# Fitting a nanobody to a ribonuclease P protein

The starting design was a nanobody of 118 residues, modelled against the ribonuclease P protein component from Chrysiogenaceae. Every structure and effect on binding described here is a presumably sensible estimate from structure prediction, and none was measured.

Target sequence: MRTGKEFQEVYRHGKVFRNRHFVLVWHEGKPMKVGVVASKKVGNAVVRNRLKRCMREAFRLHRSHLTREGAMVLAARPSARDLKGRQVVESIVGLLRQARLL

Starting nanobody: QVQLVESGGGLVQAGGSLRLSCVVSGSISSNNVLGWYRQAPGKQRELVAAINSGGKTNYVDSVKGRFTISKDNAKKTVYLQMNSLKPEDTADYFCNLKNILDEDAQVWGQGTQVTVSS

Predicted structure:
């Protein structure tokens, strides 16, 4: 999923939430959209693609429980490099709760 | 590569005003935040003001009501209007470009000195 031009309104007007492993940028509004980002600082392509897959899975698992509709960008920080799938989900749930989306 | 060039510093009497400029060469992304930091001798560099791609601003408490950050997207320039200057505002002022998704991806200018005499 692309995070550049498509998510400009999220960056311009959104709120930023951070924990140790991830950044969430959230902007309320239709339609519901999610972008996932892992830069080269997080790891090689194998690591980045695995993390992005885990991040998309975390969103998919909780999408129906979100209390508001909007656009979000989820970005992995370098400390997320070695997280397992369950740890990724738990950390992202924490951010969603910080944002009062769960 | 992005480069930042500050200008507009100088010597001014307390109560006076200065306007700092920072020209950005290279690409600016919607997830970039532009800001001004300052560093007085013997002190750590501190945030003064920041502005995001949507024009939202924030300031350190000590400059609220006196300093205004703004930008001109067409000129790729960010400004700091400094009014009611005090001797404690004396510092080297630095322009900064930061990525909100990767806080380690920062670019700094060379700085411009502001000296406020009593």
């Amino acid at each position: 999923m692309r995070t550049g031009k498509e998510f400009q309104e999220v960056y311009r007007h959104g709120k930023v939430f951070r924990n140790r492993h991830f950044v969430l940028v959230w902007h309320e509004g239709k339609p519901m959209k999610v972008g996932v980002v892992a830069s080269k600082k997080v790891g090689n392509a194998v690591v980045r693609n695995r993390l992005k897959r885990c991040m998309r899975e975390a969103f998919r698992l909780h999408r129906s429980h979100l209390t508001r509709e909007g656009a979000m960008v989820l970005a992995a920080r370098p400390s997320a490099r070695d997280l397992k799938g369950r740890q990724v989900v738990e950390s992202i749930v924490g951010l969603l709760r910080q944002a009062r989306l769960l | 590569q992005v480069q930042l060039v500050e200008s507009g510093g100088g010597l001014v009497q307390a109560g006076g005003s200065l306007r700092l400029s920072c020209v950005v060469s290279g690409s600016i992304s919607s997830n970039n935040v532009l800001g001004w930091y300052r560093q007085a001798p013997g002190k750590q560099r501190e945030l003064v003001a920041a502005i995001n791609s949507g024009g939202k601003t924030n300031y350190v408490d000590s400059v609220k009501g006196r300093f205004t950050i703004s930008k001109d997207n067409a000129k790729k320039t960010v400004y700091l209007q400094m009014n009611s200057l005090k001797p404690e505002d004396t510092a080297d002022y630095f322009c900064n470009l930061k990525n909100i998704l990767d806080e380690d991806a920062q670019v700094w200018g060379q700085g411009t000195q502001v000296t406020v005499s009593s």

Residues are numbered sequentially along each chain, not by an antibody scheme.

All three of the nanobody's binding loops met the target. In CDR1, Ser30 and Asn31 rested on the target's helical Tyr11, with Ser30 also reaching Gln8. In CDR2, Asn52 and Ser53 hydrogen-bonded to the target's Arg12.

In CDR3, Ile100 packed against the target's Tyr11 and Val25, while its backbone hydrogen-bonded to Arg18. Leu101 sat between Tyr11 and the target's strand residues Val37, Val73 and Ala75. Asp102 formed a salt bridge with the target's Lys41, and Glu103 paired with Arg18 and Arg77.

Each candidate was made from the baseline, the best design up to that point, and compared with it. All edits were in the nanobody.

## Across the three loops

The first candidate changed Ser53 to Thr and Leu101 to Gly, and the predicted effect was strongly negative. Ser53 had bonded to the target's Arg12 through its backbone, and Leu101 had filled the space among Tyr11, Val37, Val73 and Ala75. The candidate could not be placed reliably on the target. Glycine would leave that hydrophobic space empty and loosen the loop, a plausible cause, although the threonine may have contributed.

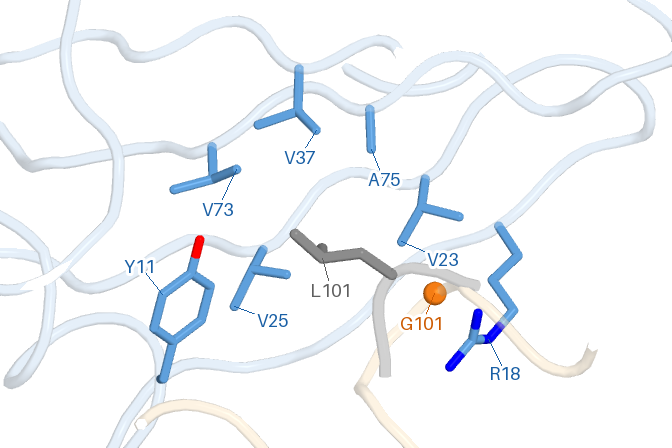
Leu101 to Gly, overlaid on the baseline pose near Tyr11, Val37, Val73 and Ala75, with the old side chain gray, the new residue orange and the target's residues blue. Throughout, dashed lines are the polar contacts of just the one model drawn; some don't hold up in repeat predictions, and the text doesn't count them.

Changing Ser30 to Val and Asn31 to Asp had a positive predicted effect. Val30 kept serine's contacts with the target's Gln8 and Tyr11 and added Met1, while Asp31 stayed on Tyr11. Elsewhere, Ile100 picked up the target's Val16, and Ser53 lost its bond to Arg12. Valine offers more nonpolar surface, and aspartate may suit such an arginine-rich neighborhood, but their shares could not be separated. Both edits entered the baseline.

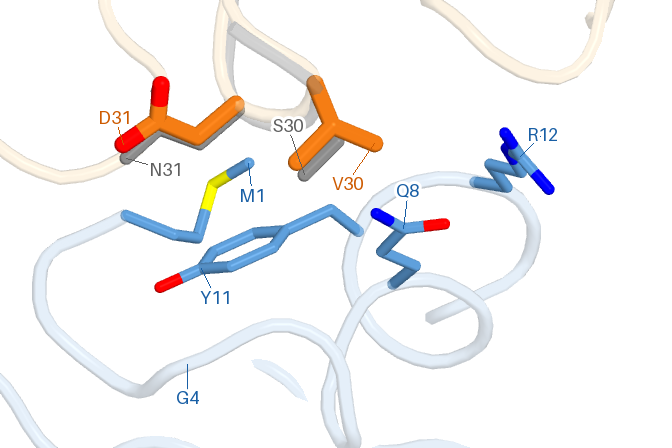
Ser30 to Val and Asn31 to Asp, with the target's Met1, Gln8, Tyr11 and Arg12.

For Asn52 to Phe with Glu103 to Arg, the predicted effect was large and negative, and no dependable pose emerged. Phenylalanine's side chain cannot replace asparagine's hydrogen bond to the backbone of the target's Arg12. Arginine at 103 would put positive charge where glutamate had paired with Arg18 and Arg77. Either change could have been responsible.

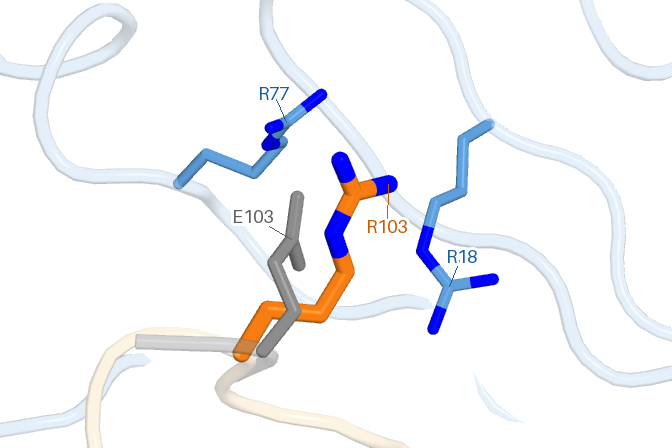
Glu103 to Arg, overlaid on the baseline pose beside the target's Arg18 and Arg77.

Next came Gly54 to Lys and Leu101 to Phe, with a strongly negative predicted effect. Gly54 had only grazed the target's Arg12 and His13, whereas Leu101 had nestled between Tyr11 and the strands. The candidate's position on the target was uncertain. Lysine might be repelled by Arg12, and a rigid ring might fit leucine's space poorly.

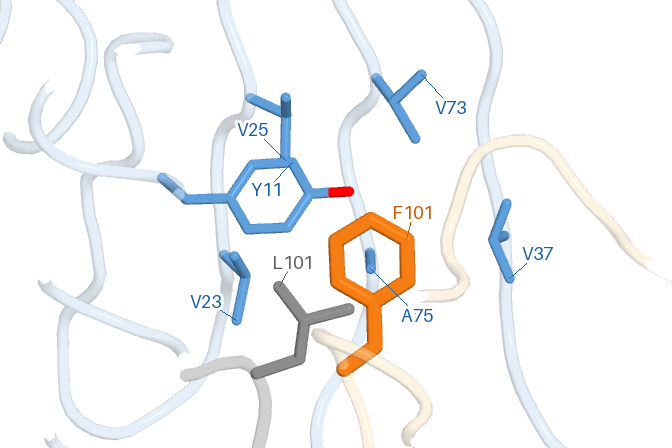
Leu101 to Phe, among the target's Tyr11, Val23, Val25, Val37, Val73 and Ala75.

## Around the target's Tyr11 helix

Asn52 to Arg, made alone, had a positive predicted effect. Asparagine had bonded to the backbone of the target's Arg12, and arginine instead reached the backbone of Tyr11 and Gly14. Gly54 gained a backbone-to-backbone hydrogen bond with Arg12. Ile100 shifted its packing from Val16 toward Tyr11 and Val25, and Val30 let go of Gln8.

The end of a helix exposes carbonyl oxygens, which a long, positively charged hydrogen-bond donor can cap. That may explain why arginine suited this spot on an otherwise basic target. Arg52 joined Val30 and Asp31 in the baseline.

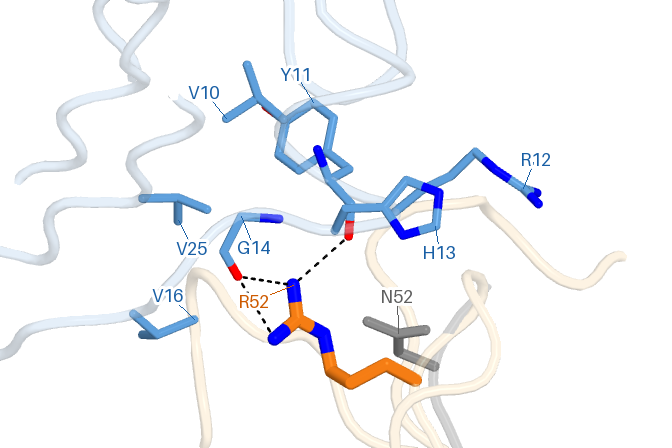
Asn52 to Arg, with the target's Tyr11, Arg12, His13 and Gly14.

The predicted effect of Val30 to Gln together with Ile100 to Val was strongly negative. Val30 had been resting on the target's Tyr11 and Arg12; glutamine kept Arg12 and hydrogen-bonded to it, but left Tyr11. Val100 retained the backbone bond to Arg18 without isoleucine's packing on Tyr11 and Val25. Both edits thus withdrew from Tyr11, and the new hydrogen bond apparently did not compensate.

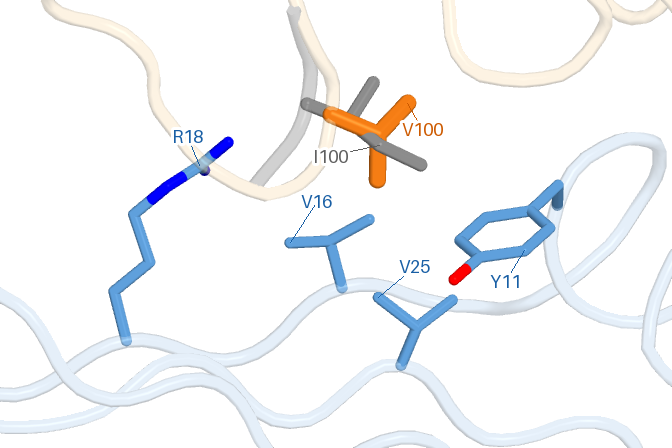
Ile100 to Val, near the target's Tyr11, Val16, Arg18 and Val25.

Gly54 to Ser gave a negative predicted effect. Glycine had joined its backbone to that of the target's Arg12. Serine also bonded to the Arg12 backbone and added packing on Arg12 and His13, so the contacts alone did not explain the decline. Perhaps this turn preferred a backbone shape that glycine adopts most easily.

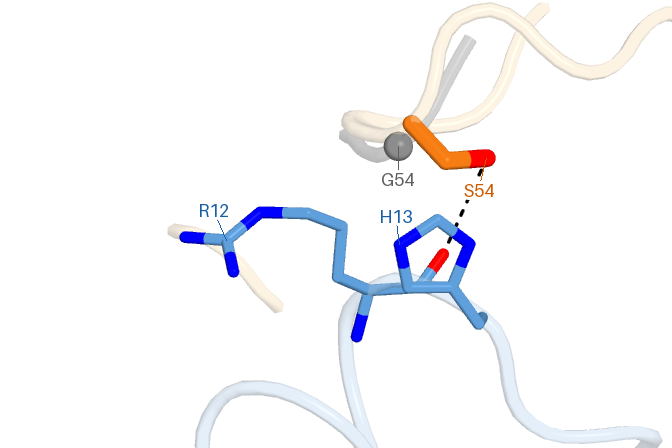
Gly54 to Ser, beside the target's Arg12 and His13.

## The tip of CDR3

With Ile100 to Ala, the predicted effect was strongly negative, and the model found no trustworthy arrangement of the complex. Alanine could in principle still make the backbone bond to the target's Arg18, but its methyl group is too short to span Tyr11 and Val25. Because this edit stood alone, it suggested that isoleucine's side chain mattered in its own right.

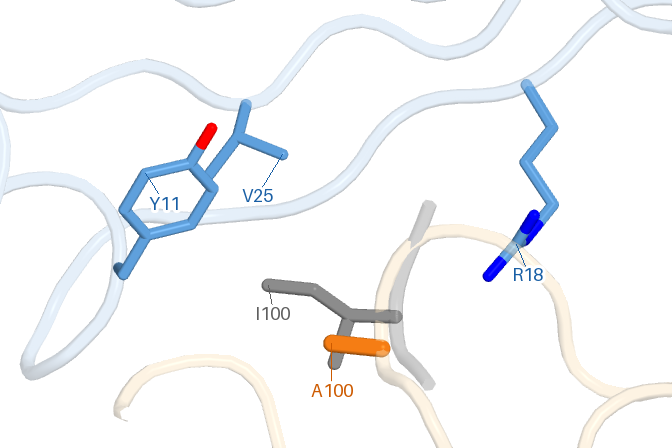
Ile100 to Ala, with the target's Tyr11, Arg18 and Val25.

Changing Leu101 to Arg also had a large negative predicted effect. Leucine's seat among the target's Tyr11, Val37, Val73 and Ala75 gave way to an unresolved pose. Burying a charge among these side chains would cost it water without supplying an acidic partner, so the site probably needed a nonpolar occupant of suitable shape.

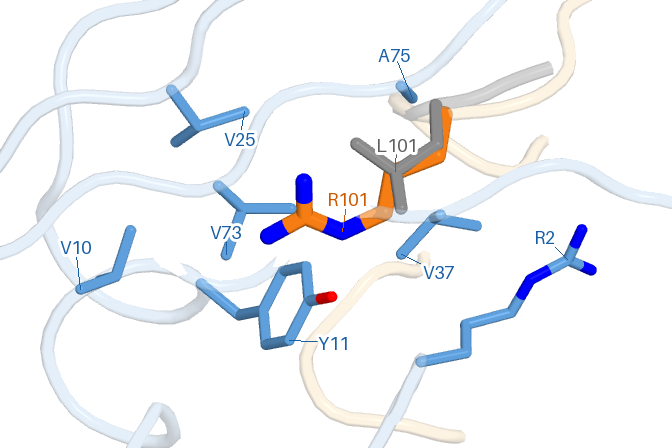
Leu101 to Arg, overlaid on the baseline pose among the target's Tyr11, Val25, Val37, Val73 and Ala75.

The following candidate combined Ile100 to Asn with Asp102 to Ala. Its predicted effect was strongly negative, and it could not be positioned with confidence. Asparagine would bring a polar amide to isoleucine's place on the target's Tyr11 and Val25, while alanine removed the charge that had paired with Lys41. Both were plausible liabilities.

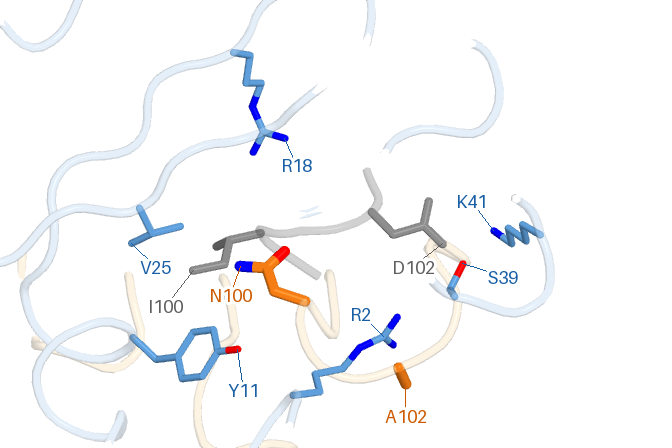
Ile100 to Asn and Asp102 to Ala, overlaid on the baseline pose near the target's Tyr11, Val25 and Lys41.

## CDR2, CDR3 and their flanks

Ser53 to Leu and Asn99 to Trp together produced a strongly negative predicted effect. Ser53 had brushed the target's Tyr11 and Arg12, and Asn99 had brushed Arg2. Leucine only skimmed Arg12, and tryptophan found no lasting contact. Meanwhile, Val30 moved from Arg12 to Gln8, and Ile100 traded Val25 for Val16. The added bulk seemed to disturb the neighbors without contributing packing of its own.

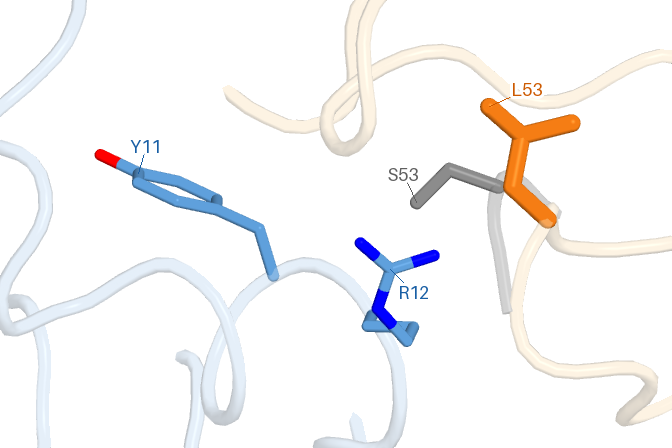
Ser53 to Leu, near the target's Tyr11 and Arg12.

For Gly54 to Asn with Asp104 to Ser, the predicted effect was heavily negative. In place of glycine's backbone link, Asn54 bonded to the target's Arg12 backbone and to His13, and packed on Arg12. Ser104 hydrogen-bonded to Lys41, which aspartate had scarcely reached. These richer contacts did not account for the result. Losing glycine's flexibility, or an acidic group near a basic surface, might have outweighed them.

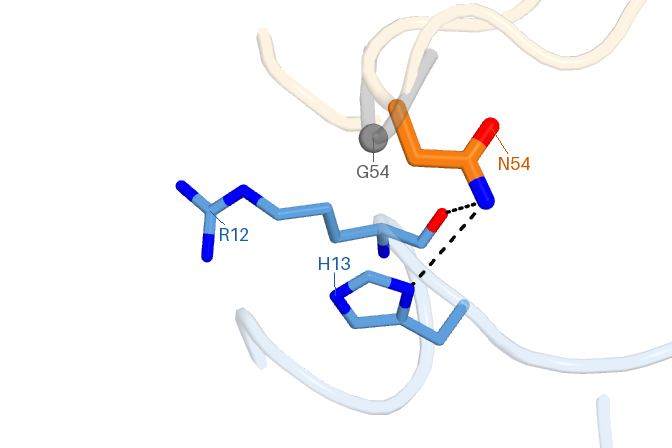
Gly54 to Asn, with the target's Arg12 and His13.

Leu101 to His, paired with Asp104 to Tyr, had a strongly negative predicted effect and left the binding mode undefined. Histidine would place a polar ring in leucine's hydrophobic seat against the target's Tyr11 and strands. Tyrosine replaced a small acid at the fringe of Lys41 with a bulky neutral group. Neither edit was tested alone.

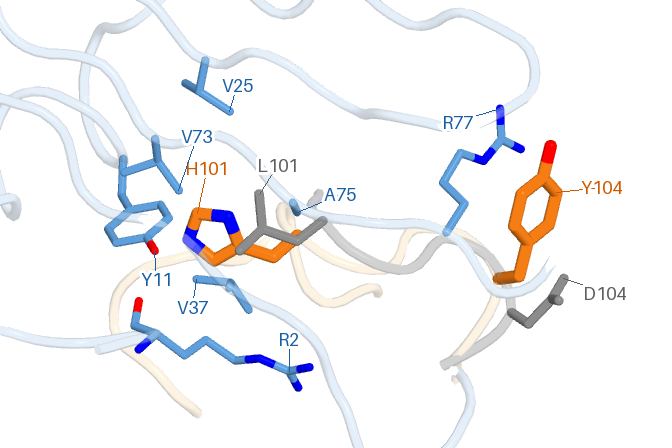
Leu101 to His and Asp104 to Tyr, overlaid on the baseline pose with the target's Arg2, Tyr11, Val37, Val73, Ala75 and Arg77.

When Leu101 to Phe was combined with Asp102 to Tyr, the predicted effect was strongly negative. Phenylalanine kept all of leucine's partners and added the target's Val23 and Val25. Tyr102 gave up the Lys41 salt bridge, instead packing on Ser39 and bonding to its backbone. The lost charge pair may have been decisive, but phenylalanine had now appeared in two unfavorable candidates, so its wider reach could not be taken for a better fit.

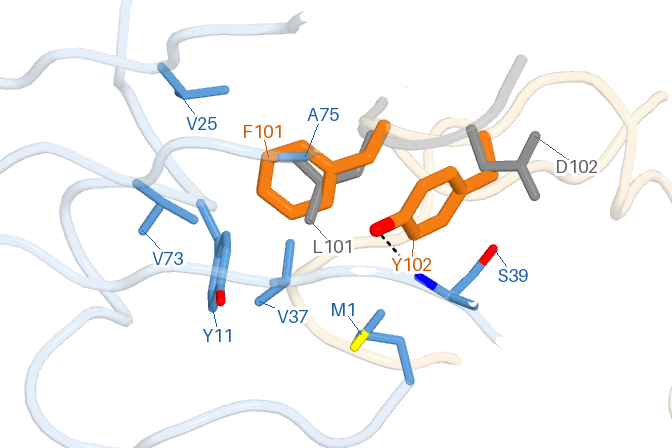
Leu101 to Phe and Asp102 to Tyr, with the target's Tyr11, Val25, Val37, Ser39, Val73 and Ala75.

Asn99 to Arg and Asp102 to Gly had a large negative predicted effect. Neither new residue held a stable contact, so the salt bridge to the target's Lys41 and the faint touch on Arg2 both disappeared. Ile100 again exchanged Val25 for Val16, and Val30 regained Gln8. Together the edits made CDR3 more positive, which probably suited this basic surface poorly.

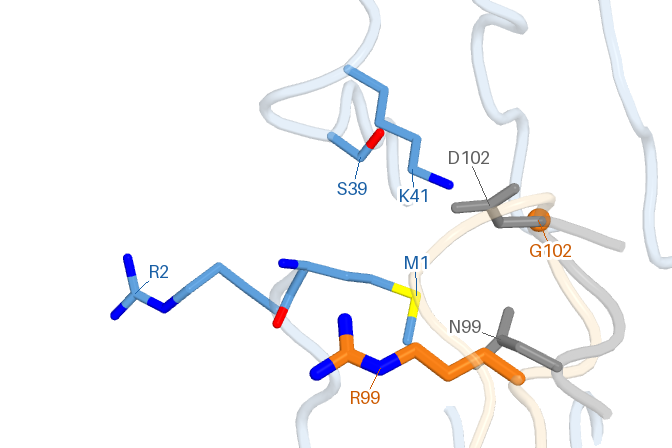
Asp102 to Gly and Asn99 to Arg, near the target's Met1, Arg2, Ser39 and Lys41.

Changing Ser53 to Tyr and Ile100 to Met gave a negative predicted effect. Tyr53 packed on the target's Arg12, which serine had hardly met, but neighboring Gly54 lost its backbone bond to that residue. Methionine preserved isoleucine's contacts with Tyr11, Val25 and Arg18. The decline could have come from the disturbed CDR2 turn or from methionine's greater flexibility.

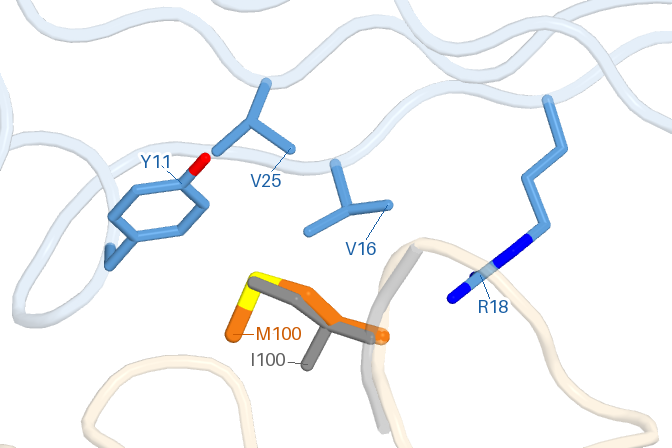
Ile100 to Met, with the target's Tyr11, Val16, Arg18 and Val25.

## The resulting interface

The best design carried Ser30 to Val, Asn31 to Asp and Asn52 to Arg. Their combined predicted effect relative to the start was strongly positive, and the interface was modelled with confidence. In this complex, Asp31 also formed a salt bridge with the target's Arg2, while Glu103 was no longer among the main contacts.

Final nanobody: QVQLVESGGGLVQAGGSLRLSCVVSGSISVDNVLGWYRQAPGKQRELVAAIRSGGKTNYVDSVKGRFTISKDNAKKTVYLQMNSLKPEDTADYFCNLKNILDEDAQVWGQGTQVTVSS

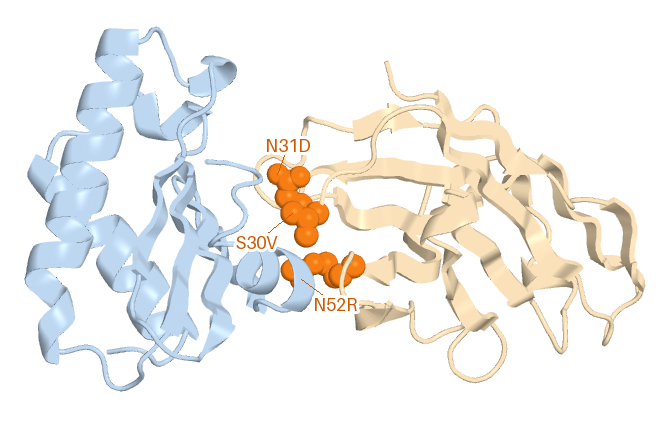
The whole final complex, with the target pale blue, the nanobody pale orange and the side chains that differ from the start as orange spheres.

## What this target wants

The predictions favored a binder that surrounded the target's Tyr11 and covered the hydrophobic strands beside it. Ile100 and Leu101 carried that packing, and both appeared to need substantial aliphatic side chains. Alanine at 100 and arginine at 101 were each strongly unfavorable alone; other replacements fared poorly in pairs, where the cause was less certain.

Along the helix, the predictions favored nonpolar Val30 together with acidic Asp31, a long hydrogen-bond donor at 52 to reach the target's backbone, and glycine at 54. They also supported keeping an acid at 102 for Lys41, although that position was never changed alone.

The changes to avoid were those that shrank or charged the hydrophobic tip of CDR3 or replaced Gly54, and, more tentatively, those that stripped CDR3 of acidic residues or added bulk at 53 and 99. Positive charge helped where it met backbone oxygens, and extra contacts alone did not signal better predicted binding.